Fitting a nanobody to a NifB/NifX family protein

A site that mixes oily side chains with charged ones poses a chemical problem: a binder must cover the nonpolar surface without stripping water from charges it cannot pair. The target here, a NifB/NifX family molybdenum-iron cluster-binding protein from Sporomusaceae, presents such a site where strands meet helices. All structures and outcomes below are computed predictions, untested by experiment.

Target sequence: MARKVAIASSDGVFINQHFGRAQQFQIYALDAQLQKFVLEEVRQTQGICSQQQHQPSLLSEKVAALSDCQMVLASRIGPGAADALLERGIEPYVVADFIEDALEKIAVFWQRQRRFFS

Starting nanobody: QVQLQESGGGLVQAGGSLRLSCTASGRTDIITSMGWFRQAPGKEREFVATVALIFGNTDYADSVKGRFTISRDNAKNTVYLQMNSLKPEDTAVYYCAARARGRSASEGGYQYWGQGTQVTVSS

Modelled complex:
Amino acid sequence: MARKVAIASSDGVFINQHFGRAQQFQIYALDAQLQKFVLEEVRQTQGICSQQQHQPSLLSEKVAALSDCQMVLASRIGPGAADALLERGIEPYVVADFIEDALEKIAVFWQRQRRFFS
Amino acid sequence: QVQLQESGGGLVQAGGSLRLSCTASGRTDIITSMGWFRQAPGKEREFVATVALIFGNTDYADSVKGRFTISRDNAKNTVYLQMNSLKPEDTAVYYCAARARGRSASEGGYQYWGQGTQVTVSS
């Protein structure tokens, strides 16, 4: 099963969006043959303003739309959103970096973790 | 199951430096961040520093900012605490701690702890 990372970005280059306000996510999947991430789709989501944070169904729907991903990267993730992501097995990361650089760090880290050391 | 082993504690004169190490073993694949806490006699355990393992972002207690530096070496499953300009008030047992994936920082977040290493700063 392909491992996927959702990235909150408005320009497809930099991780520049807050999780709750992001209206799109770049969905990258790890290509097993290339051992690198490839953009799979740009997925649309509804932005949630601060007043709508009292509507947990909006947050739940946003998180559910990303349920196929193992990680979410955003420039900011509020604690309620982080908890909701974790409850669905999605690891939240606050990162302000170029997408390519962040994905390389993930790929290297996952490669080392897969080489379990007996 | 994750085990954490600290090393590098000892006696040092005020103004001196000391470097602590903590190596993780076992299910290291589940660890997302590692950090340091300390406890002086008669006081509550307090946060010192933390580092996220994938991206390297760090956080520090105000009392150590500018003097202590946390770093990681993921290839060795090890984090380090470089302690400079040490003060007698830094005297404590220093504990390594690790946060597992799927655990919220808002829940107090550290599931694995080392046995601690004594740091004593003499005047």

Numbering runs sequentially along each chain. Initially, I54 and F55 in the binder's CDR2 loop lie against the target's strands and the helix bearing I106 and F109. CDR1 reaches target Q113, and CDR3 meets target E91. Each trial alters the baseline, the best design so far.

Trial 1 makes the swap R101N in CDR3, where the arginine rests against target E91. By the model, the variant is less likely to bind. Asparagine still touches E91, but the loss of reach or of positive charge may matter.

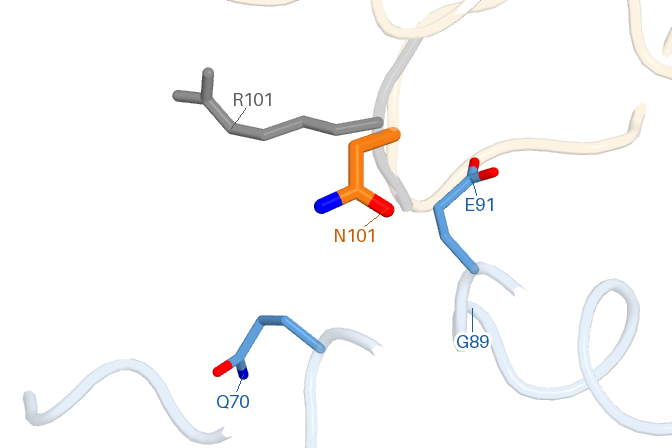
R101N near target Q70, G89 and E91, with the old side chain gray, the new one orange and target residues blue. In every panel, a dashed line is a polar contact in that particular model; a bond that most other predictions lack is treated as absent in the text.

Trial 2 combines I31V in CDR1 with F55Y. I31 grazes target F109, while F55 nestles among target L73, Y93, V95, A102, K105 and I106. Predicted binding becomes far less likely, and no reliable pose emerges. A hydroxyl may be costly to bury in that largely nonpolar pocket, though the trial does not separate the swaps.

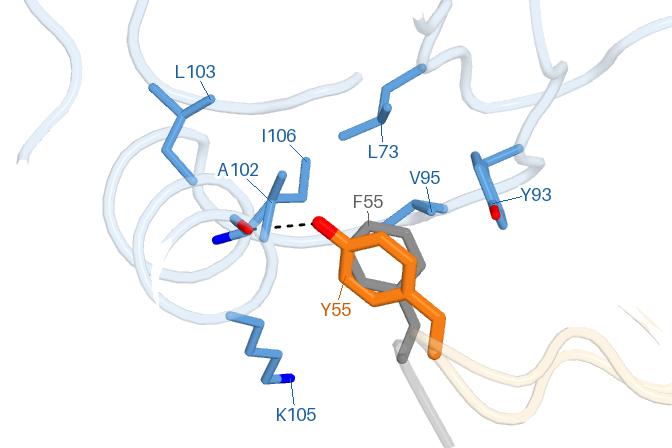
F55Y among target L73, Y93, V95, A102, L103, K105 and I106.

Trial 3 pairs I54E with F55D, changing both the pocket residue and its neighbor, which contacts target Y93, K105, I106 and F109. The model finds binding far less likely and cannot place the nanobody with confidence. Carboxylates probably give up too much hydration on this oily surface.

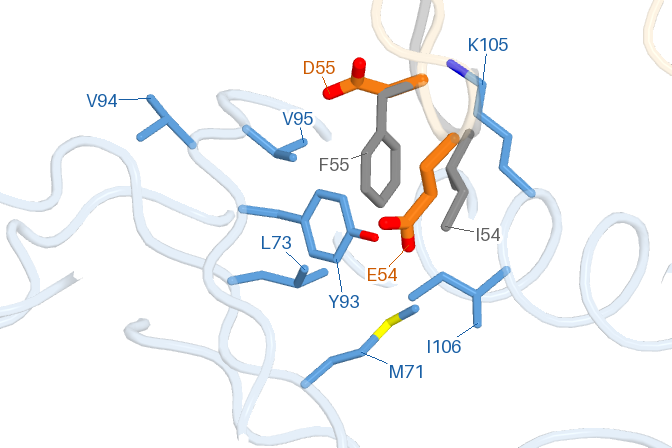
I54E and F55D, overlaid on the earlier pose, near target L73, Y93, V95, K105 and I106.

Trial 4 introduces T32P in CDR1 and R101F. T32 brushes target E91 and Y93, and R101 leans on E91. This design is more likely to bind, by the model, and becomes the baseline. The pose shifts: P32 settles against E91, and F101 meets target M71, E91 and W110. Binder I54 and R99 gain contact with target M71 and L86 respectively, while backbone hydrogen bonds to target Q113 and E91 disappear. Added nonpolar burial and a stiffer loop could both contribute.

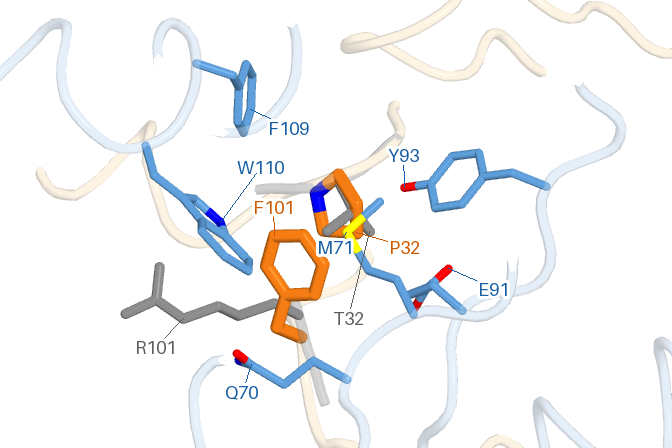
T32P and R101F near target M71, E91, Y93, F109 and W110.

Trial 5 makes F55V alone, in the pocket between target L73, Y93 and I106. Binding is predicted to be far less likely, with no dependable pose. Valine is also nonpolar, so the pocket apparently needs the ring's size or shape as well.

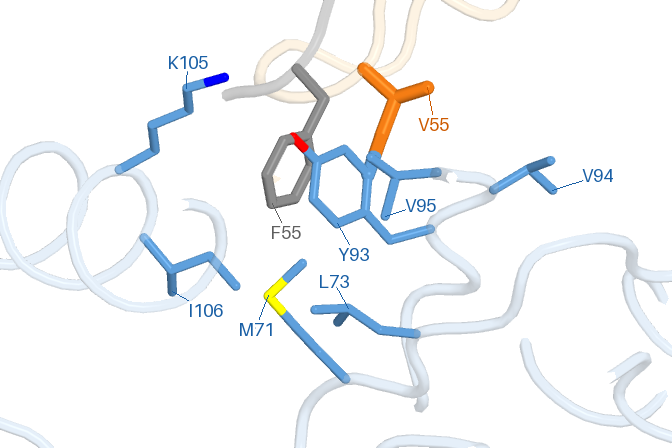
F55V among target L73, Y93, V95, K105 and I106.

Trial 6 joins P32V to A105S in CDR3. The proline sits against target E91, and the alanine skims target L86 and E87. The model rates the pair less likely to bind. V32 keeps the E91 contact, but S105 has no steady partner. Binder N74 gains target F109, while the contacts from I54 to target M71 and R99 to target L86 vanish, perhaps reflecting altered loop positions.

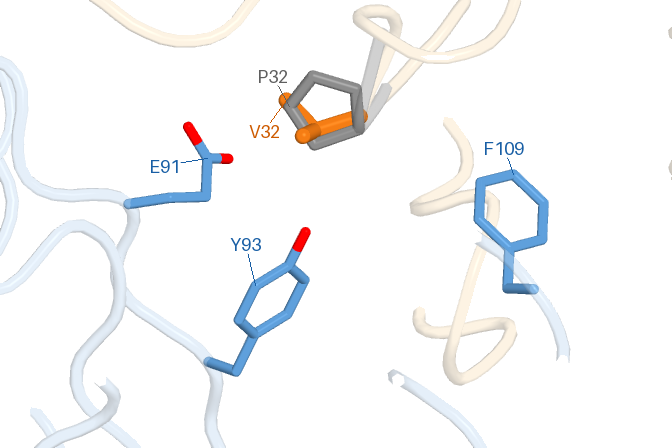
P32V beside target E91, Y93 and F109.

Trial 7 reverses a CDR3 charge with R103E, where arginine lightly touches target L86 and G89. The result is less likely to bind, by the model. Glutamate only grazes G89. Such faint contacts explain little, although repulsion from target E91 is possible.

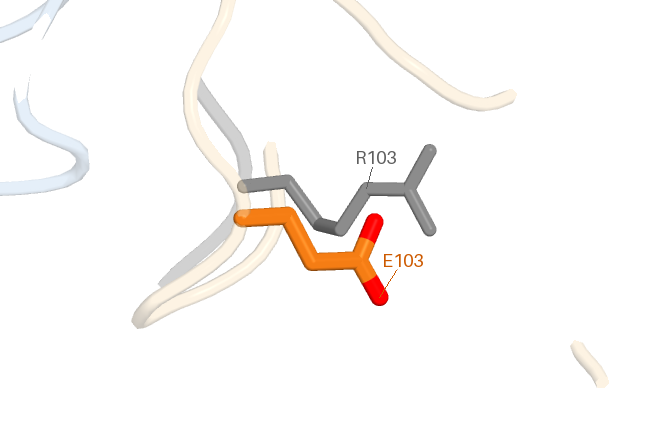
R103E, with no target residue close enough to be drawn.

Trial 8 makes T28S in CDR1 and L53N in CDR2. T28 hydrogen-bonds to target Q113, and L53 lies against target F109. The predicted chance of binding falls. S28 loses the hydrogen bond and just reaches target F117, while N53 offers F109 a polar amide. Either change may outweigh binder I30's new contacts with target F109 and W110.

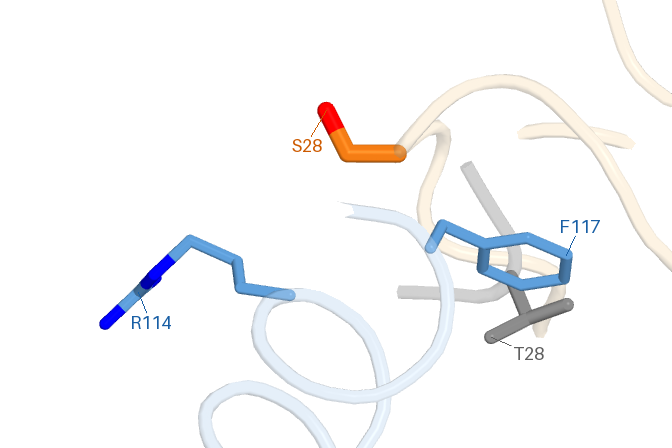
T28S near target R114 and F117.

Trial 9 tests I54R, replacing a side chain surrounded by target M71, K105, I106 and F109. The model judges binding far less likely and yields no trustworthy pose. As with glutamate here, the probable difficulty is a charge in nonpolar surroundings.

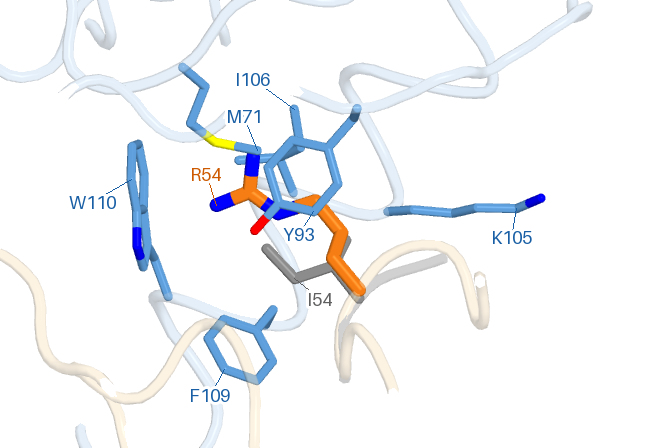
I54R, overlaid on the earlier pose, near target M71, Y93, K105, I106 and F109.

Trial 10 changes the same isoleucine with I54L and adds G102F in CDR3, where glycine brushes target G89. The variant is predicted to be less likely to bind. L54 keeps target M71, I106 and F109 but loses K105. F102 reaches target M1 and Q70, and binder R103 forms a salt bridge with target E91. These additions may not repay the loss of isoleucine's shape or glycine's flexibility.

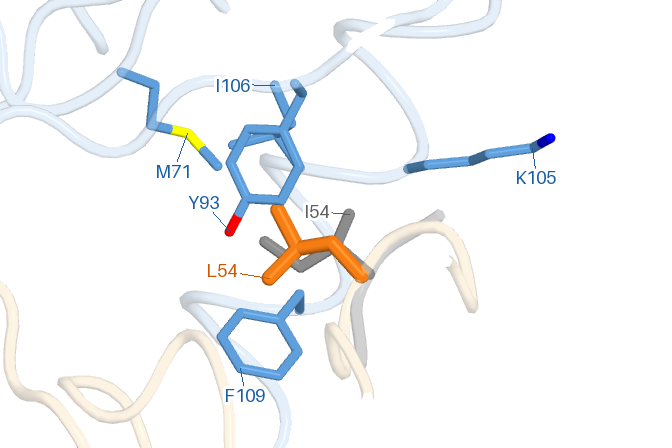
I54L among target M71, Y93, K105, I106 and F109.

Trial 11 combines P32K with S104H in CDR3. P32 contacts target E91, and S104 skims target L86 and E87. By the model, binding is far less likely. K32 makes a salt bridge with E91 and H104 grazes target G89, but binder R99 leaves L86. A new charge pair evidently does not guarantee a better prediction.

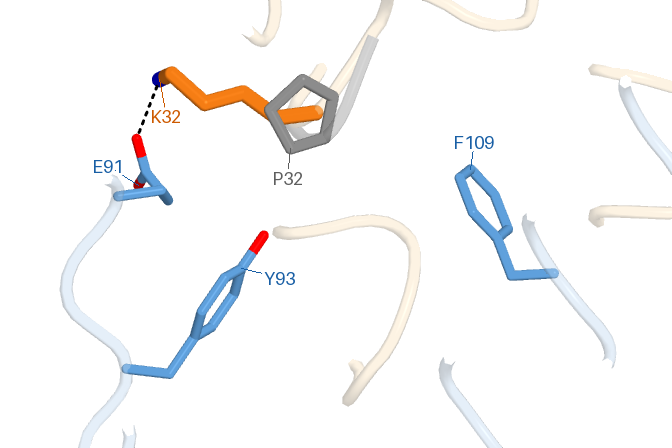
P32K beside target E91, Y93 and F109.

Trial 12 pairs P32R with R99K in CDR3. P32 rests on target E91, while R99 forms a salt bridge with it and touches target L86. The model finds this variant about as likely to bind, so the baseline stays. In a shifted pose, R32 pairs with E91 and contacts target F109, while K99 has no lasting contact. One arginine may be substituting for the other, though contacts also change across all three loops.

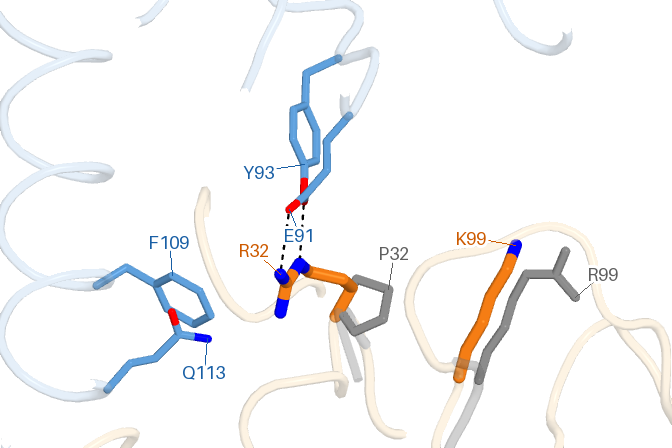
P32R and R99K near target E91, Y93, F109 and Q113.

Trial 13 makes R99N and G102W, replacing the arginine that engages target L86 and E91 and the glycine beside target G89. Binding becomes far less likely in the prediction. The pose moves, W102 lands on target P92 and V94, and N99 finds no stable partner. Binder I54 and F101 both leave target M71. The missing salt bridge, the added bulk or both could be responsible.

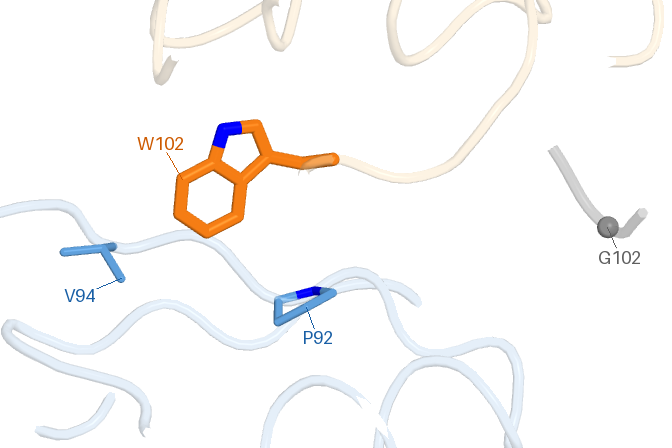
G102W beside target P92 and V94.

Trial 14 introduces A52D in CDR2, where alanine only just reaches target Y93. The model makes this design more likely to bind, and it becomes the baseline. D52 now lies against Y93, and target F109 gains contact with binder F101 while losing L53. The larger side chain may fill space at the edge of the nonpolar patch, but the contacts show no role for its charge.

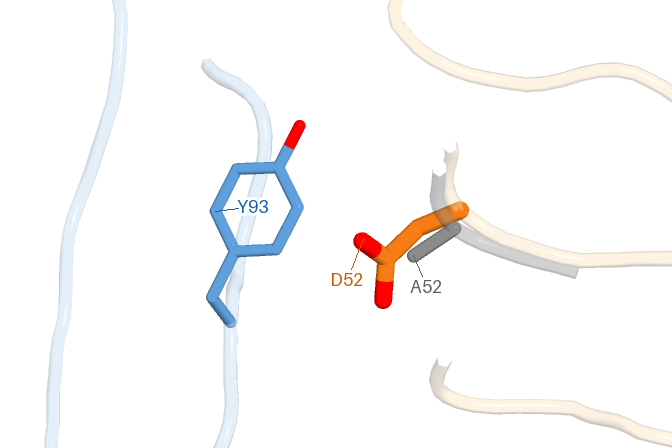
A52D beside target Y93.

Trial 15 combines P32S and F101W. P32 touches target E91, and F101 spans target Q70, M71, E91, F109 and W110. The variant is far less likely to bind, by the model. S32 hydrogen-bonds to E91, and W101 keeps the old ring's partners except F109. Elsewhere, hydrogen bonds to target G89 and R112 are lost, as is binder R99's contact with target L86. A looser loop or a larger ring may disturb the fit.

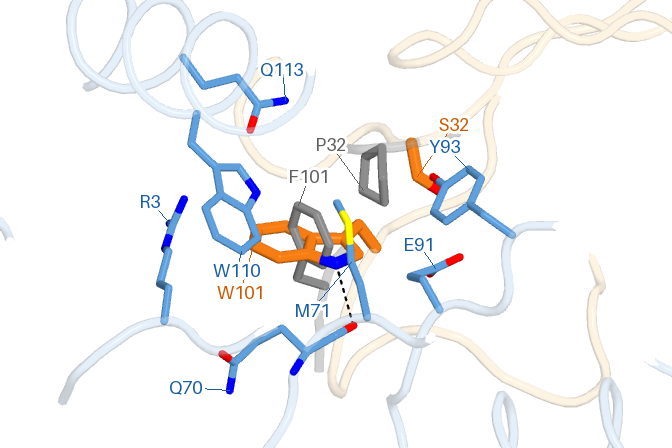
P32S and F101W near target Q70, M71, E91, Y93 and W110.

Trial 16 makes I31V and A105R. I31 grazes target F109, and A105 now rests against target L86, their backbones hydrogen-bonded. The model finds the pair more likely to bind, and both swaps are kept. R105 lies along target L86 and P92, forms a salt bridge with E91 and hydrogen-bonds to the P92 backbone. Binder L53 and I54 regain target F109 and Y93 respectively, although P32 leaves E91 and R99 leaves L86. Since V31 still only grazes F109, arginine is the more plausible cause, but neither swap is tested alone.

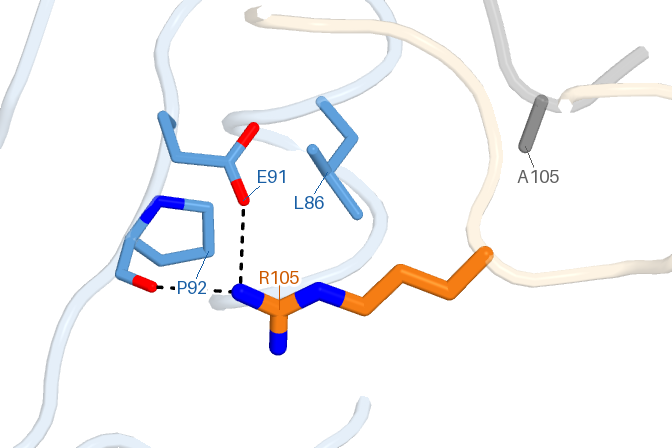
A105R beside target L86, E91 and P92.

The best design overall carries I31V, T32P, A52D, R101F and A105R. By the model, it is far more likely to bind than the starting nanobody, and its interface is predicted with confidence.

Final sequence: QVQLQESGGGLVQAGGSLRLSCTASGRTDIVPSMGWFRQAPGKEREFVATVDLIFGNTDYADSVKGRFTISRDNAKNTVYLQMNSLKPEDTAVYYCAARAFGRSRSEGGYQYWGQGTQVTVSS

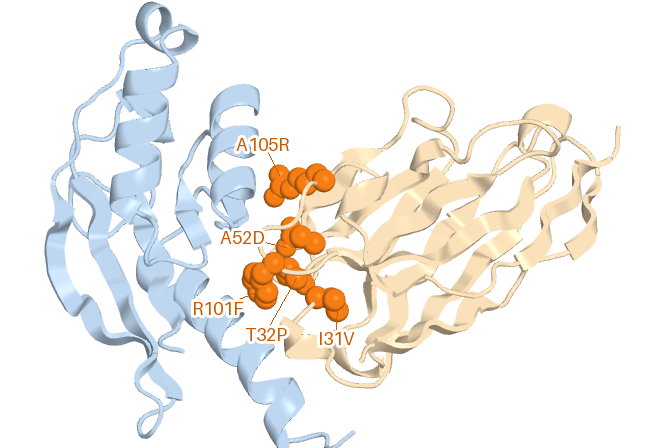
The final complex, with the target pale blue, the binder pale orange and side chains that differ from the start as orange spheres.

The predictions favor a nonpolar center built from three binder residues. F55 fills the target pocket around L73, Y93, V95 and I106, I54 covers the adjoining surface toward F109, and F101 lies against target M71, F109 and W110. The evidence is most direct at 54 and 55, where single swaps are enough to lose a reliable pose.

Around that center, they favor binder R99 and R105 pairing with target E91, D52 against target Y93, and L53 against target F109. At the rim, binder T28 hydrogen-bonds to target Q113, and D29 pairs with target R3. Binder P32 and G102 seem worth keeping, although their replacements always come with a second swap. The changes to avoid, by these predictions, are charge at 54, a smaller or more polar residue at 55, asparagine at 101, glutamate at 103 and, less certainly, tryptophan at 101 or a bulky ring at 102.